Designing an antibody against a colicin D C-terminal domain

An arginine on a loop of the target stood out in the starting complex, ringed by acidic and aromatic side chains from the binder. The target was a colicin D C-terminal domain-containing protein from Duganella, possibly a single domain of it, and the binder was an antibody Fv. All structures and outcomes were computed, with each effect inferred by comparing predicted interfaces, and nothing was measured.

Target sequence: MNTGYRWMHFRMKRLQHTFRHARNFGVLGTSNKNTLAAFRRALLAHIASPHTTVLEGYYRNRPVTHFIDLRSGLNVMRGADGYYLSGWRLNERQFGCLLNSGRVGGAKS

Starting design: VH: QVQLQQSGTELKKPGASVKISCKATGYTFTSAIYEWIKQRPGHGLEWIGEIVMIDIKTNYNENFKGKATFTANTSSNTVYMQLSSLTSEDSAVYYCARFEYKKKRSYWGQGTLVTVSA VL: DIVMTQSQKFMSTSVGDRVSVTCKASQNVGNKLAWYQEKPGQSPKTLIYSATNRVSGVPDRFTGSASGTDFTLTITNVQSEDLAEYFCQQTFQLPYTFGGGTKLEIK

Co-folded model of the target and the binder:
Amino acid sequence: MNTGYRWMHFRMKRLQHTFRHARNFGVLGTSNKNTLAAFRRALLAHIASPHTTVLEGYYRNRPVTHFIDLRSGLNVMRGADGYYLSGWRLNERQFGCLLNSGRVGGAKS
Amino acid sequence: QVQLQQSGTELKKPGASVKISCKATGYTFTSAIYEWIKQRPGHGLEWIGEIVMIDIKTNYNENFKGKATFTANTSSNTVYMQLSSLTSEDSAVYYCARFEYKKKRSYWGQGTLVTVSA
Amino acid sequence: DIVMTQSQKFMSTSVGDRVSVTCKASQNVGNKLAWYQEKPGQSPKTLIYSATNRVSGVPDRFTGSASGTDFTLTITNVQSEDLAEYFCQQTFQLPYTFGGGTKLEIK
């Protein structure tokens, strides 16, 4: 049951756009077929991990499922349609907002 | 400053159980993960497991499943570890630690000595 | 389980020296590694998080570094108060295992 809940689909354009965050997930180098595949695998491993906390919430105005690692601050967001939206290591303000209200975003940075 | 106060020394017989408390004082309203660590002379540190306070989810080291059970009283900011079916192998100092993301570190309690002898 | 190996169980040094405590992970743990200091009669405290970052208040003579699965805590200008046991811990994958520890003696 929870294993099926810990999965998501990808749009290549979204994965490419968010590759600027791949270093947060241990994927180094420039964007290419190999590093994009590595990035997708890292994102899937993150949300599949049982130590990642699942929280329903929002990214700005969009409903998302957050997959937050409470030790590293790494968060991956899946949209309501089941597709990967984005993910990165939250700063302290973003981390606090997520845990208090389920929301990420707000301040421009 | 966060301080963790653990319950005192326990002297137990084989087959008994023990419940160790860990109370946080001087805390702020932040997310917390509480961990339990076993230290035996000559054996270093063993991670027993954690309790995540946001959803009261427990994660145990497989070697301690069935041995250790974590519970919490969130209104008193206290976490507990119960050790069941005690043997001499359970004689150790047990630490609780509280991980705080804002500080990027854990704060450790003073330790609780458990001695199991016939 | 990920095994964290601190091959040096015991080290002896003098005030002013430079020492390196090593820790090897049995598999890639990224930068999810912490270093702890346990002084005699005291509870452990964190020195380094994310392999290389000093916790606030830790002297800059403590430096963490990493190369692949090899991690190093370097102490320069060793002081008498650095007498302690040093542990690494990975927080990449459950269970979050510790190294066996390295006891540092100061002459």

Numbering runs sequentially along each chain and follows no antibody scheme. Binder residues are marked heavy-chain or light-chain, and all others belong to the target. The arginine, target Arg71, formed salt bridges with heavy-chain Glu35 and Glu50 and lay against heavy-chain Ile33, Phe99 and Tyr101 and light-chain Tyr96. Each variant was built on and compared with the parent, the best design up to that point.

1. Carrying heavy-chain p.Val52Leu/p.Phe99Leu and light-chain p.Tyr96Phe, the binder was predicted to be far weaker than the parent, and no reliable pose emerged. Heavy-chain Val52 in CDR-H2 had only grazed target Thr53 and Leu70, whereas the two aromatic residues had rested against Arg71. Aromatic rings suit arginine's flat, charged end, so removing one ring and the other's hydroxyl may have spoiled its pocket. The swaps could not be judged separately.

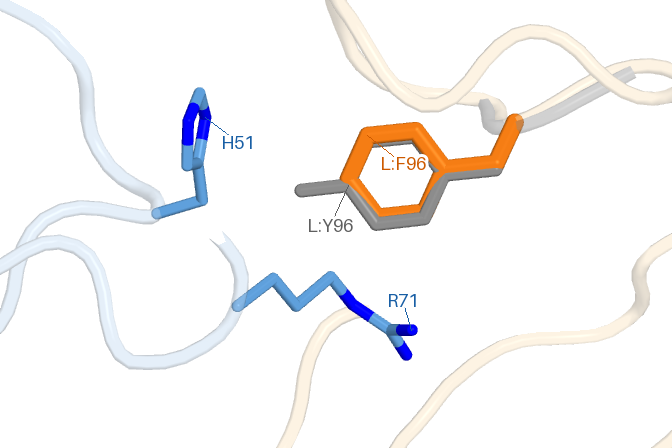
Light-chain p.Tyr96Phe near target His51 and Arg71, overlaid on the parent's pose, with the old side chain gray, the new one orange and target residues blue. Throughout, dashed lines are the polar contacts of just the one model drawn; some don't hold up in repeat predictions, and the text doesn't count them.

2. Once heavy-chain p.Glu50Gln/p.Tyr101Thr was made, the predicted interaction was severely undermined, leaving no dependable pose. Glutamine lacks the charge with which heavy-chain Glu50 had paired with target Arg71. Heavy-chain Tyr101 in CDR-H3 had covered target Arg71, Ser72, Gly73 and Phe95 and hydrogen-bonded to the Leu90 backbone, a span probably beyond threonine's reach.

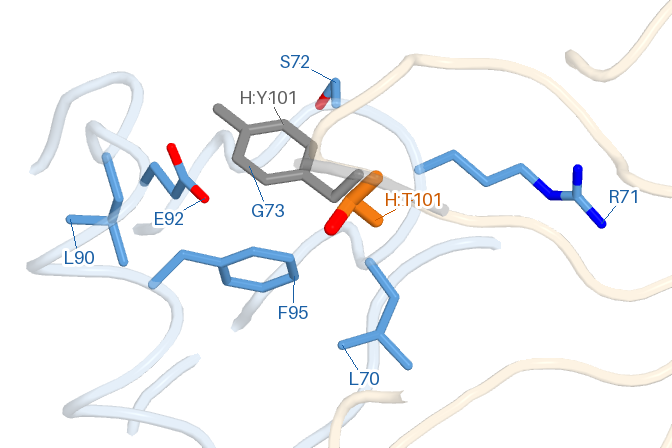
Heavy-chain p.Tyr101Thr among target Arg71, Ser72, Gly73, Leu90 and Phe95.

3. For heavy-chain p.Tyr101Gln with light-chain p.Lys32Leu, the computed verdict was strongly destabilizing for binding, again without a credible pose. Glutamine can form hydrogen bonds but lacks tyrosine's broad face, and leucine cannot reproduce the salt bridge from light-chain Lys32 in CDR-L1 to target Asp69. Both replacements of heavy-chain Tyr101 had fared badly, which suggested that the ring mattered, although neither came alone.

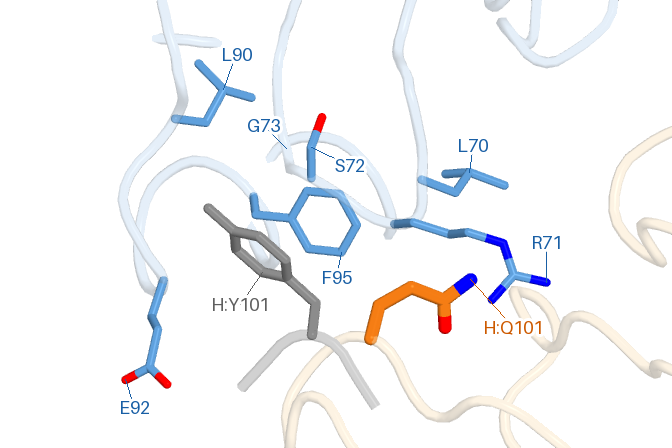
Heavy-chain p.Tyr101Gln with target Arg71, Ser72, Gly73, Leu90 and Phe95.

4. For the heavy-chain p.Ile33Pro/p.Glu50Asp variant, predicted binding deteriorated sharply, and the antibody could not be placed with confidence. Heavy-chain Ile33 in CDR-H1 had nestled against target Leu70 and Arg71, and proline may have both reduced that packing and bent the loop. Aspartate kept the charge at heavy-chain position 50 but is one carbon shorter, perhaps too short for the salt bridge to Arg71.

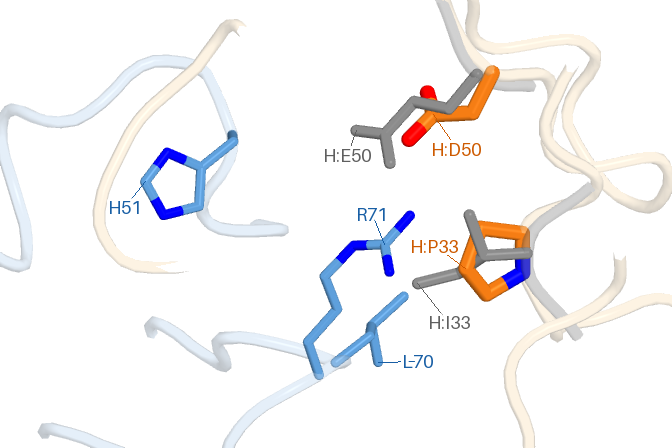
Heavy-chain p.Ile33Pro/p.Glu50Asp overlaid on the parent's pose, near target His51, Leu70 and Arg71.

5. Carrying heavy-chain p.Lys104Tyr and light-chain p.Leu94His, the design was probably a weaker binder than the parent. Heavy-chain position 104 in CDR-H3 exchanged its salt bridge to target Glu92 for packing on Ser72 and a hydrogen bond to Arg89. Light-chain His94 met target His51 as the leucine had, but heavy-chain Tyr101 lost its packing against Arg71. The new contacts apparently did not repay these losses, and the starting design remained the parent.

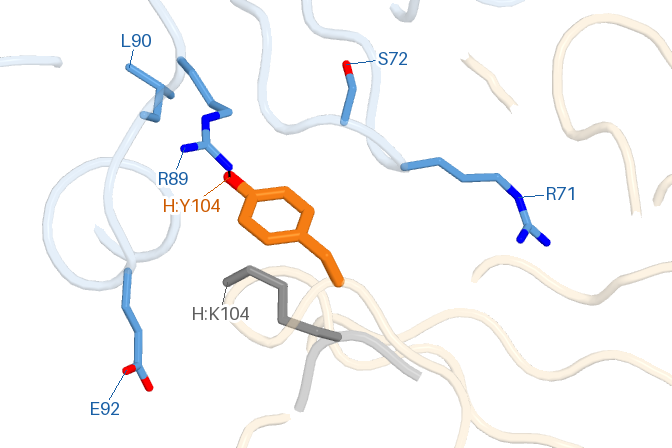
Heavy-chain p.Lys104Tyr beside target Ser72, Arg89 and Glu92.

6. Once light-chain p.Phe92Asp/p.Leu94Phe was made, the modelled interaction was strengthened, and this variant became the parent. Both positions lie in CDR-L3. Light-chain Phe92 had made no lasting contact, whereas Asp92 hydrogen-bonded through its own backbone to target His51. Light-chain Phe94 took over the packing on that histidine, perhaps offering a flatter surface than leucine. Either swap, or both, could have produced the gain.

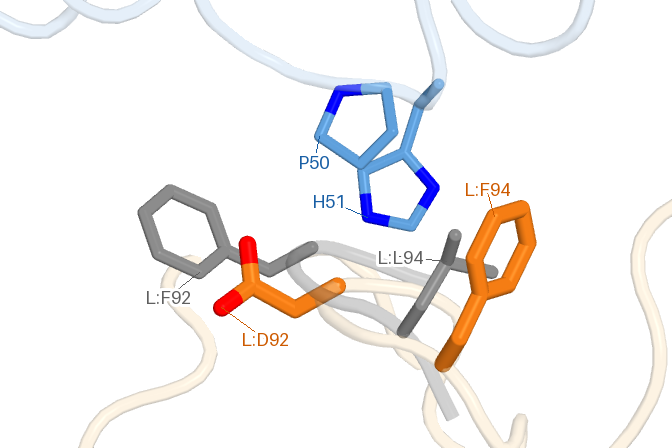
Light-chain p.Phe92Asp/p.Leu94Phe next to target Pro50 and His51.

7. The predicted verdict on heavy-chain p.Glu50Gln/p.Lys57Ile was destabilizing for binding, so the parent stood. Heavy-chain Lys57 in CDR-H2 had sat near the like-charged target Arg6, and isoleucine removed that pairing while only brushing Thr53. Heavy-chain Gln50 kept just a faint contact with Arg71. Losing the salt bridge plausibly outweighed any relief from repulsion.

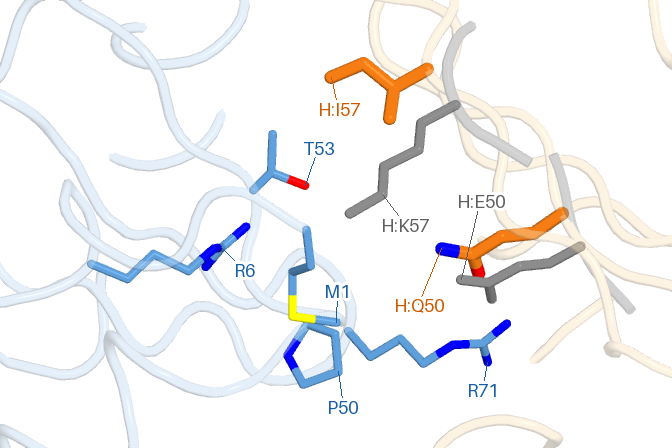
Heavy-chain p.Glu50Gln/p.Lys57Ile with target Arg6, Pro50, Thr53 and Arg71.

8. For the heavy-chain p.Ile54Val/p.Lys102Ser variant, binding probably improved, and both swaps were carried forward. In CDR-H2, heavy-chain Val54 still lay against target Leu99 but gave up the isoleucine's contact with Leu55. In CDR-H3, heavy-chain Ser102 rested on target Glu92 as the lysine had. Both side chains became smaller, and the contacts did not explain the gain.

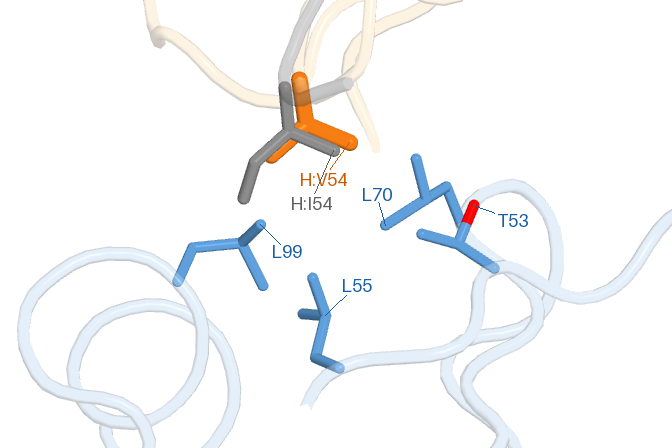
Heavy-chain p.Ile54Val near target Thr53, Leu55, Leu70 and Leu99.

9. Carrying heavy-chain p.Thr30Ile/p.Ser31Glu/p.Val52Leu, the design was predicted to bind more strongly and became the new parent. In CDR-H1, heavy-chain Ile30 reached target Leu99, where threonine had made no stable contact, and heavy-chain Glu31 kept the serine's packing on Phe95 and Leu99. Heavy-chain Leu52 turned a glancing touch into real packing on target Leu70, although heavy-chain Val54 lost Leu99. Fuller coverage of these hydrophobic residues was a likely reason for the gain. Leucine at heavy-chain position 52 had also appeared in variant 1, so suspicion for that result shifted toward the aromatic swaps.

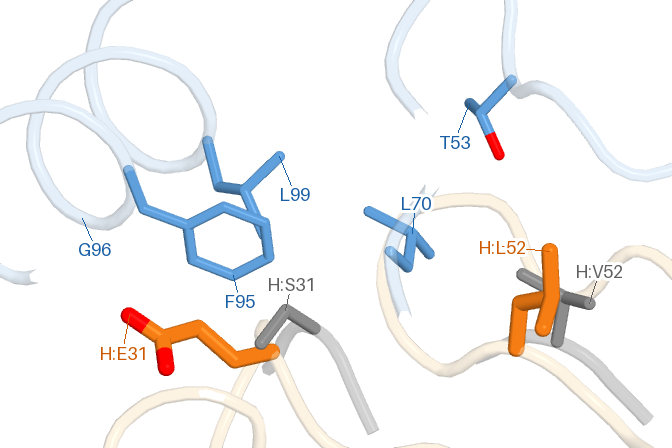
Heavy-chain p.Ser31Glu/p.Val52Leu facing target Thr53, Leu70, Phe95 and Leu99.

10. Once heavy-chain p.Ile56Leu/p.Ser106Thr and light-chain p.Gln93Ala were made, the computed interaction was preserved much as in the parent, which was retained. Neither heavy-chain position held a steady contact before or after, and light-chain Ala93 gained only a slight touch on target His51. Such peripheral sites seemed to have little influence.

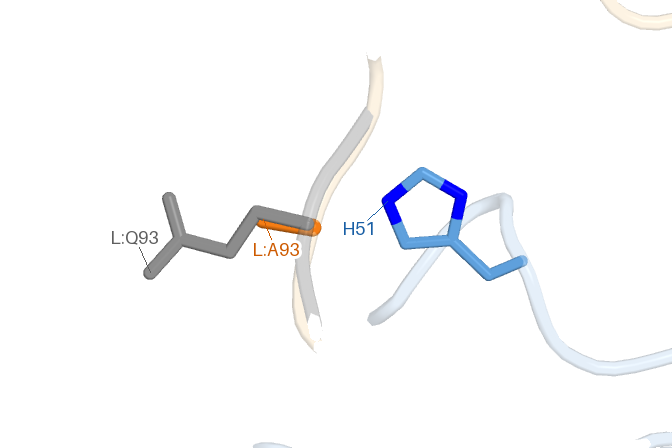
Light-chain p.Gln93Ala beside target His51.

11. Heavy-chain p.Ala32Ser/p.Asp55Asn was predicted to be roughly neutral for binding and was not kept. Heavy-chain position 32 stayed clear of the target, and Asn55 skimmed target Thr53 as the aspartate had. Elsewhere, light-chain Phe94 gained packing on target Pro50, and heavy-chain Lys57 no longer sat close to Arg6. Both shifts looked favorable but brought no clear benefit.

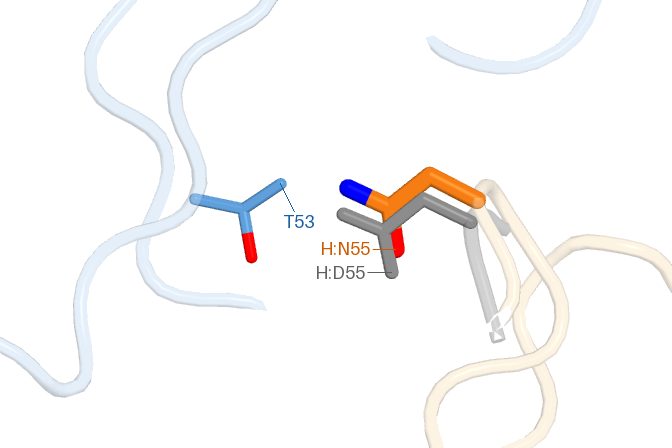
Heavy-chain p.Asp55Asn beside target Thr53.

12. For the heavy-chain p.Glu50Asp/p.Phe99Gln variant, modelled binding deteriorated greatly, with no trustworthy pose. Both original residues had engaged target Arg71, the glutamate by charge and the phenylalanine by packing. As in variants 1 and 4, changing two of the arginine's neighbours together seemed more than the interface could bear.

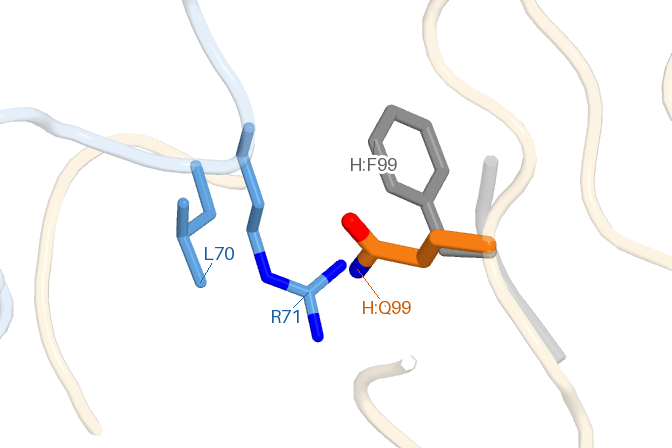
Heavy-chain p.Phe99Gln overlaid on the parent's pose, near target Leu70 and Arg71.

13. Carrying heavy-chain p.Ile30Ala/p.Lys104Thr, the binder was probably weaker than the parent. Heavy-chain Ala30 scarcely reached target Leu99, and Thr104 replaced the salt bridge to target Glu92 with a marginal contact. A new hydrogen bond from heavy-chain Tyr101 to target Arg89 apparently did not compensate. As in variant 5, a decline accompanied loss of the lysine, though another swap came with it.

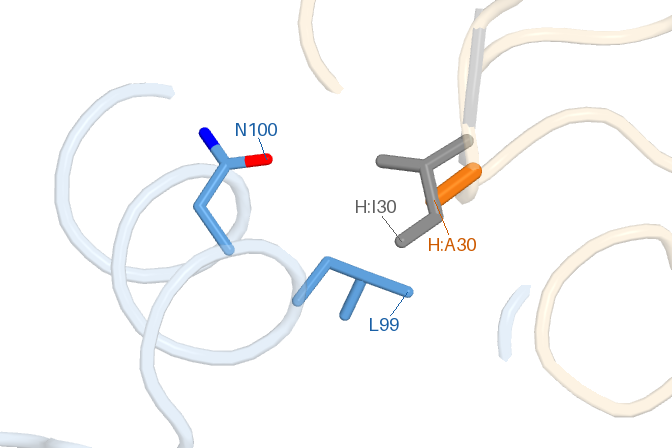
Heavy-chain p.Ile30Ala near target Leu99 and Asn100.

14. Once heavy-chain p.Glu31Asp/p.Phe99Tyr was made, the predicted interaction was undermined, and the parent was kept. Heavy-chain Tyr99 retained the packing on target Arg71 and added a hydrogen bond to its backbone, while light-chain Phe94 picked up Pro50. However, heavy-chain Asp31 lost target Phe95, and heavy-chain Ile30 lost Leu99. Thinner coverage of that helix may have been the cost.

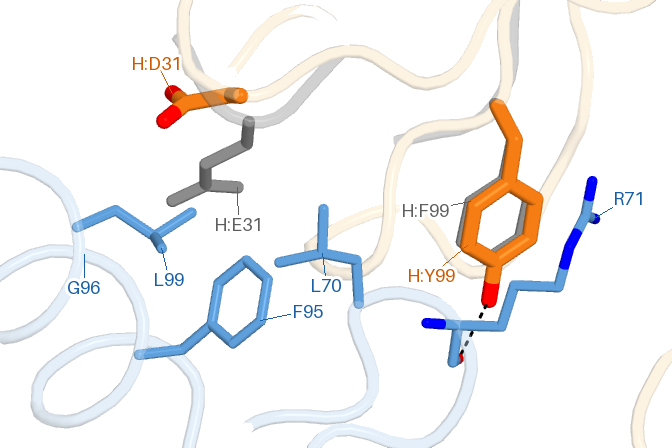
Heavy-chain p.Glu31Asp/p.Phe99Tyr with target Arg71, Phe95 and Leu99.

15. The computed verdict on heavy-chain p.Asp55Phe/p.Phe99Tyr was destabilizing for binding, and the parent stayed. Heavy-chain Tyr99 again bonded to the backbone of target Arg71. Heavy-chain Phe55 lay against target Thr53 and Leu55, far more contact than the aspartate had made, and heavy-chain Lys57 was no longer near Arg6. These apparent gains left the decline unexplained.

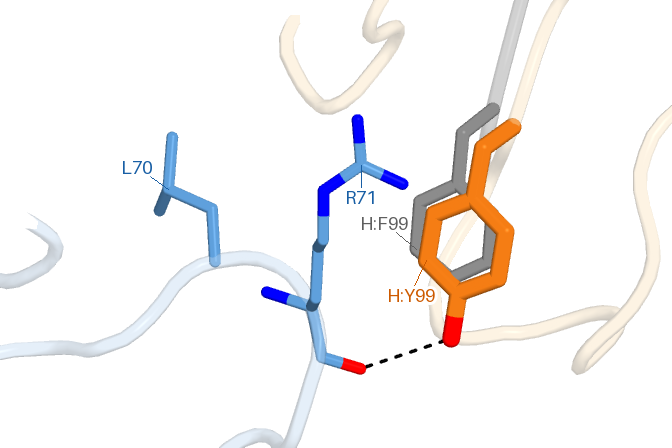
Heavy-chain p.Phe99Tyr near target Leu70 and Arg71.

16. For heavy-chain p.Phe99Tyr with light-chain p.Gln93Ala, binding probably persisted about unchanged, and the parent was retained. The tyrosine made the same packing and backbone hydrogen bond at target Arg71, while the alanine had no steady contact. Tyrosine thus seemed tolerated without being helpful, which pointed to heavy-chain Asp31 and Phe55 as the likelier liabilities in variants 14 and 15.

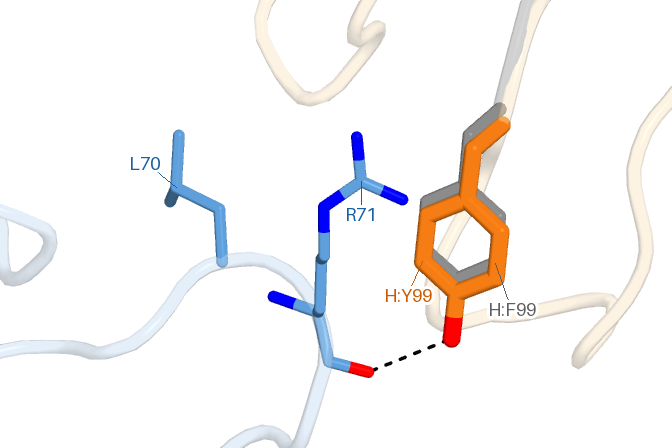
Heavy-chain p.Phe99Tyr with target Leu70 and Arg71.

The best design overall was variant 9, which had a confidently modelled interface and was predicted to bind far better than the start. It combined heavy-chain p.Thr30Ile/p.Ser31Glu/p.Val52Leu/p.Ile54Val/p.Lys102Ser with light-chain p.Phe92Asp/p.Leu94Phe.

Final design: VH: QVQLQQSGTELKKPGASVKISCKATGYTFIEAIYEWIKQRPGHGLEWIGEILMVDIKTNYNENFKGKATFTANTSSNTVYMQLSSLTSEDSAVYYCARFEYSKKRSYWGQGTLVTVSA VL: DIVMTQSQKFMSTSVGDRVSVTCKASQNVGNKLAWYQEKPGQSPKTLIYSATNRVSGVPDRFTGSASGTDFTLTITNVQSEDLAEYFCQQTDQFPYTFGGGTKLEIK

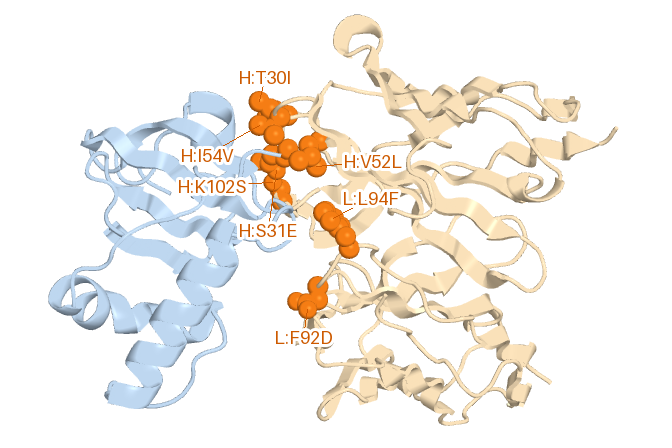
The whole final complex, with the target pale blue, the binder pale orange and side chains that differ from the start as orange spheres.

The predictions favored, above all, an intact pocket for target Arg71. It comprised glutamates at heavy-chain positions 35 (never varied) and 50, isoleucine at heavy-chain 33, and aromatic rings at heavy-chain 99 and 101 and light-chain 96. Around it, they favored heavy-chain Ile30 and the long Glu31 over target Leu99 and Phe95, heavy-chain Leu52 against Leu70, and heavy-chain Lys104 opposite Glu92. Light-chain Asp92 and Phe94 together suited target His51. Because swaps always came in groups, these preferences were inferences. The changes the predictions argued against were shortening or neutralizing heavy-chain Glu50, removing rings around Arg71, giving up the salt bridge to Glu92, trimming the side chains over Leu99, and adding a bulky ring at heavy-chain position 55.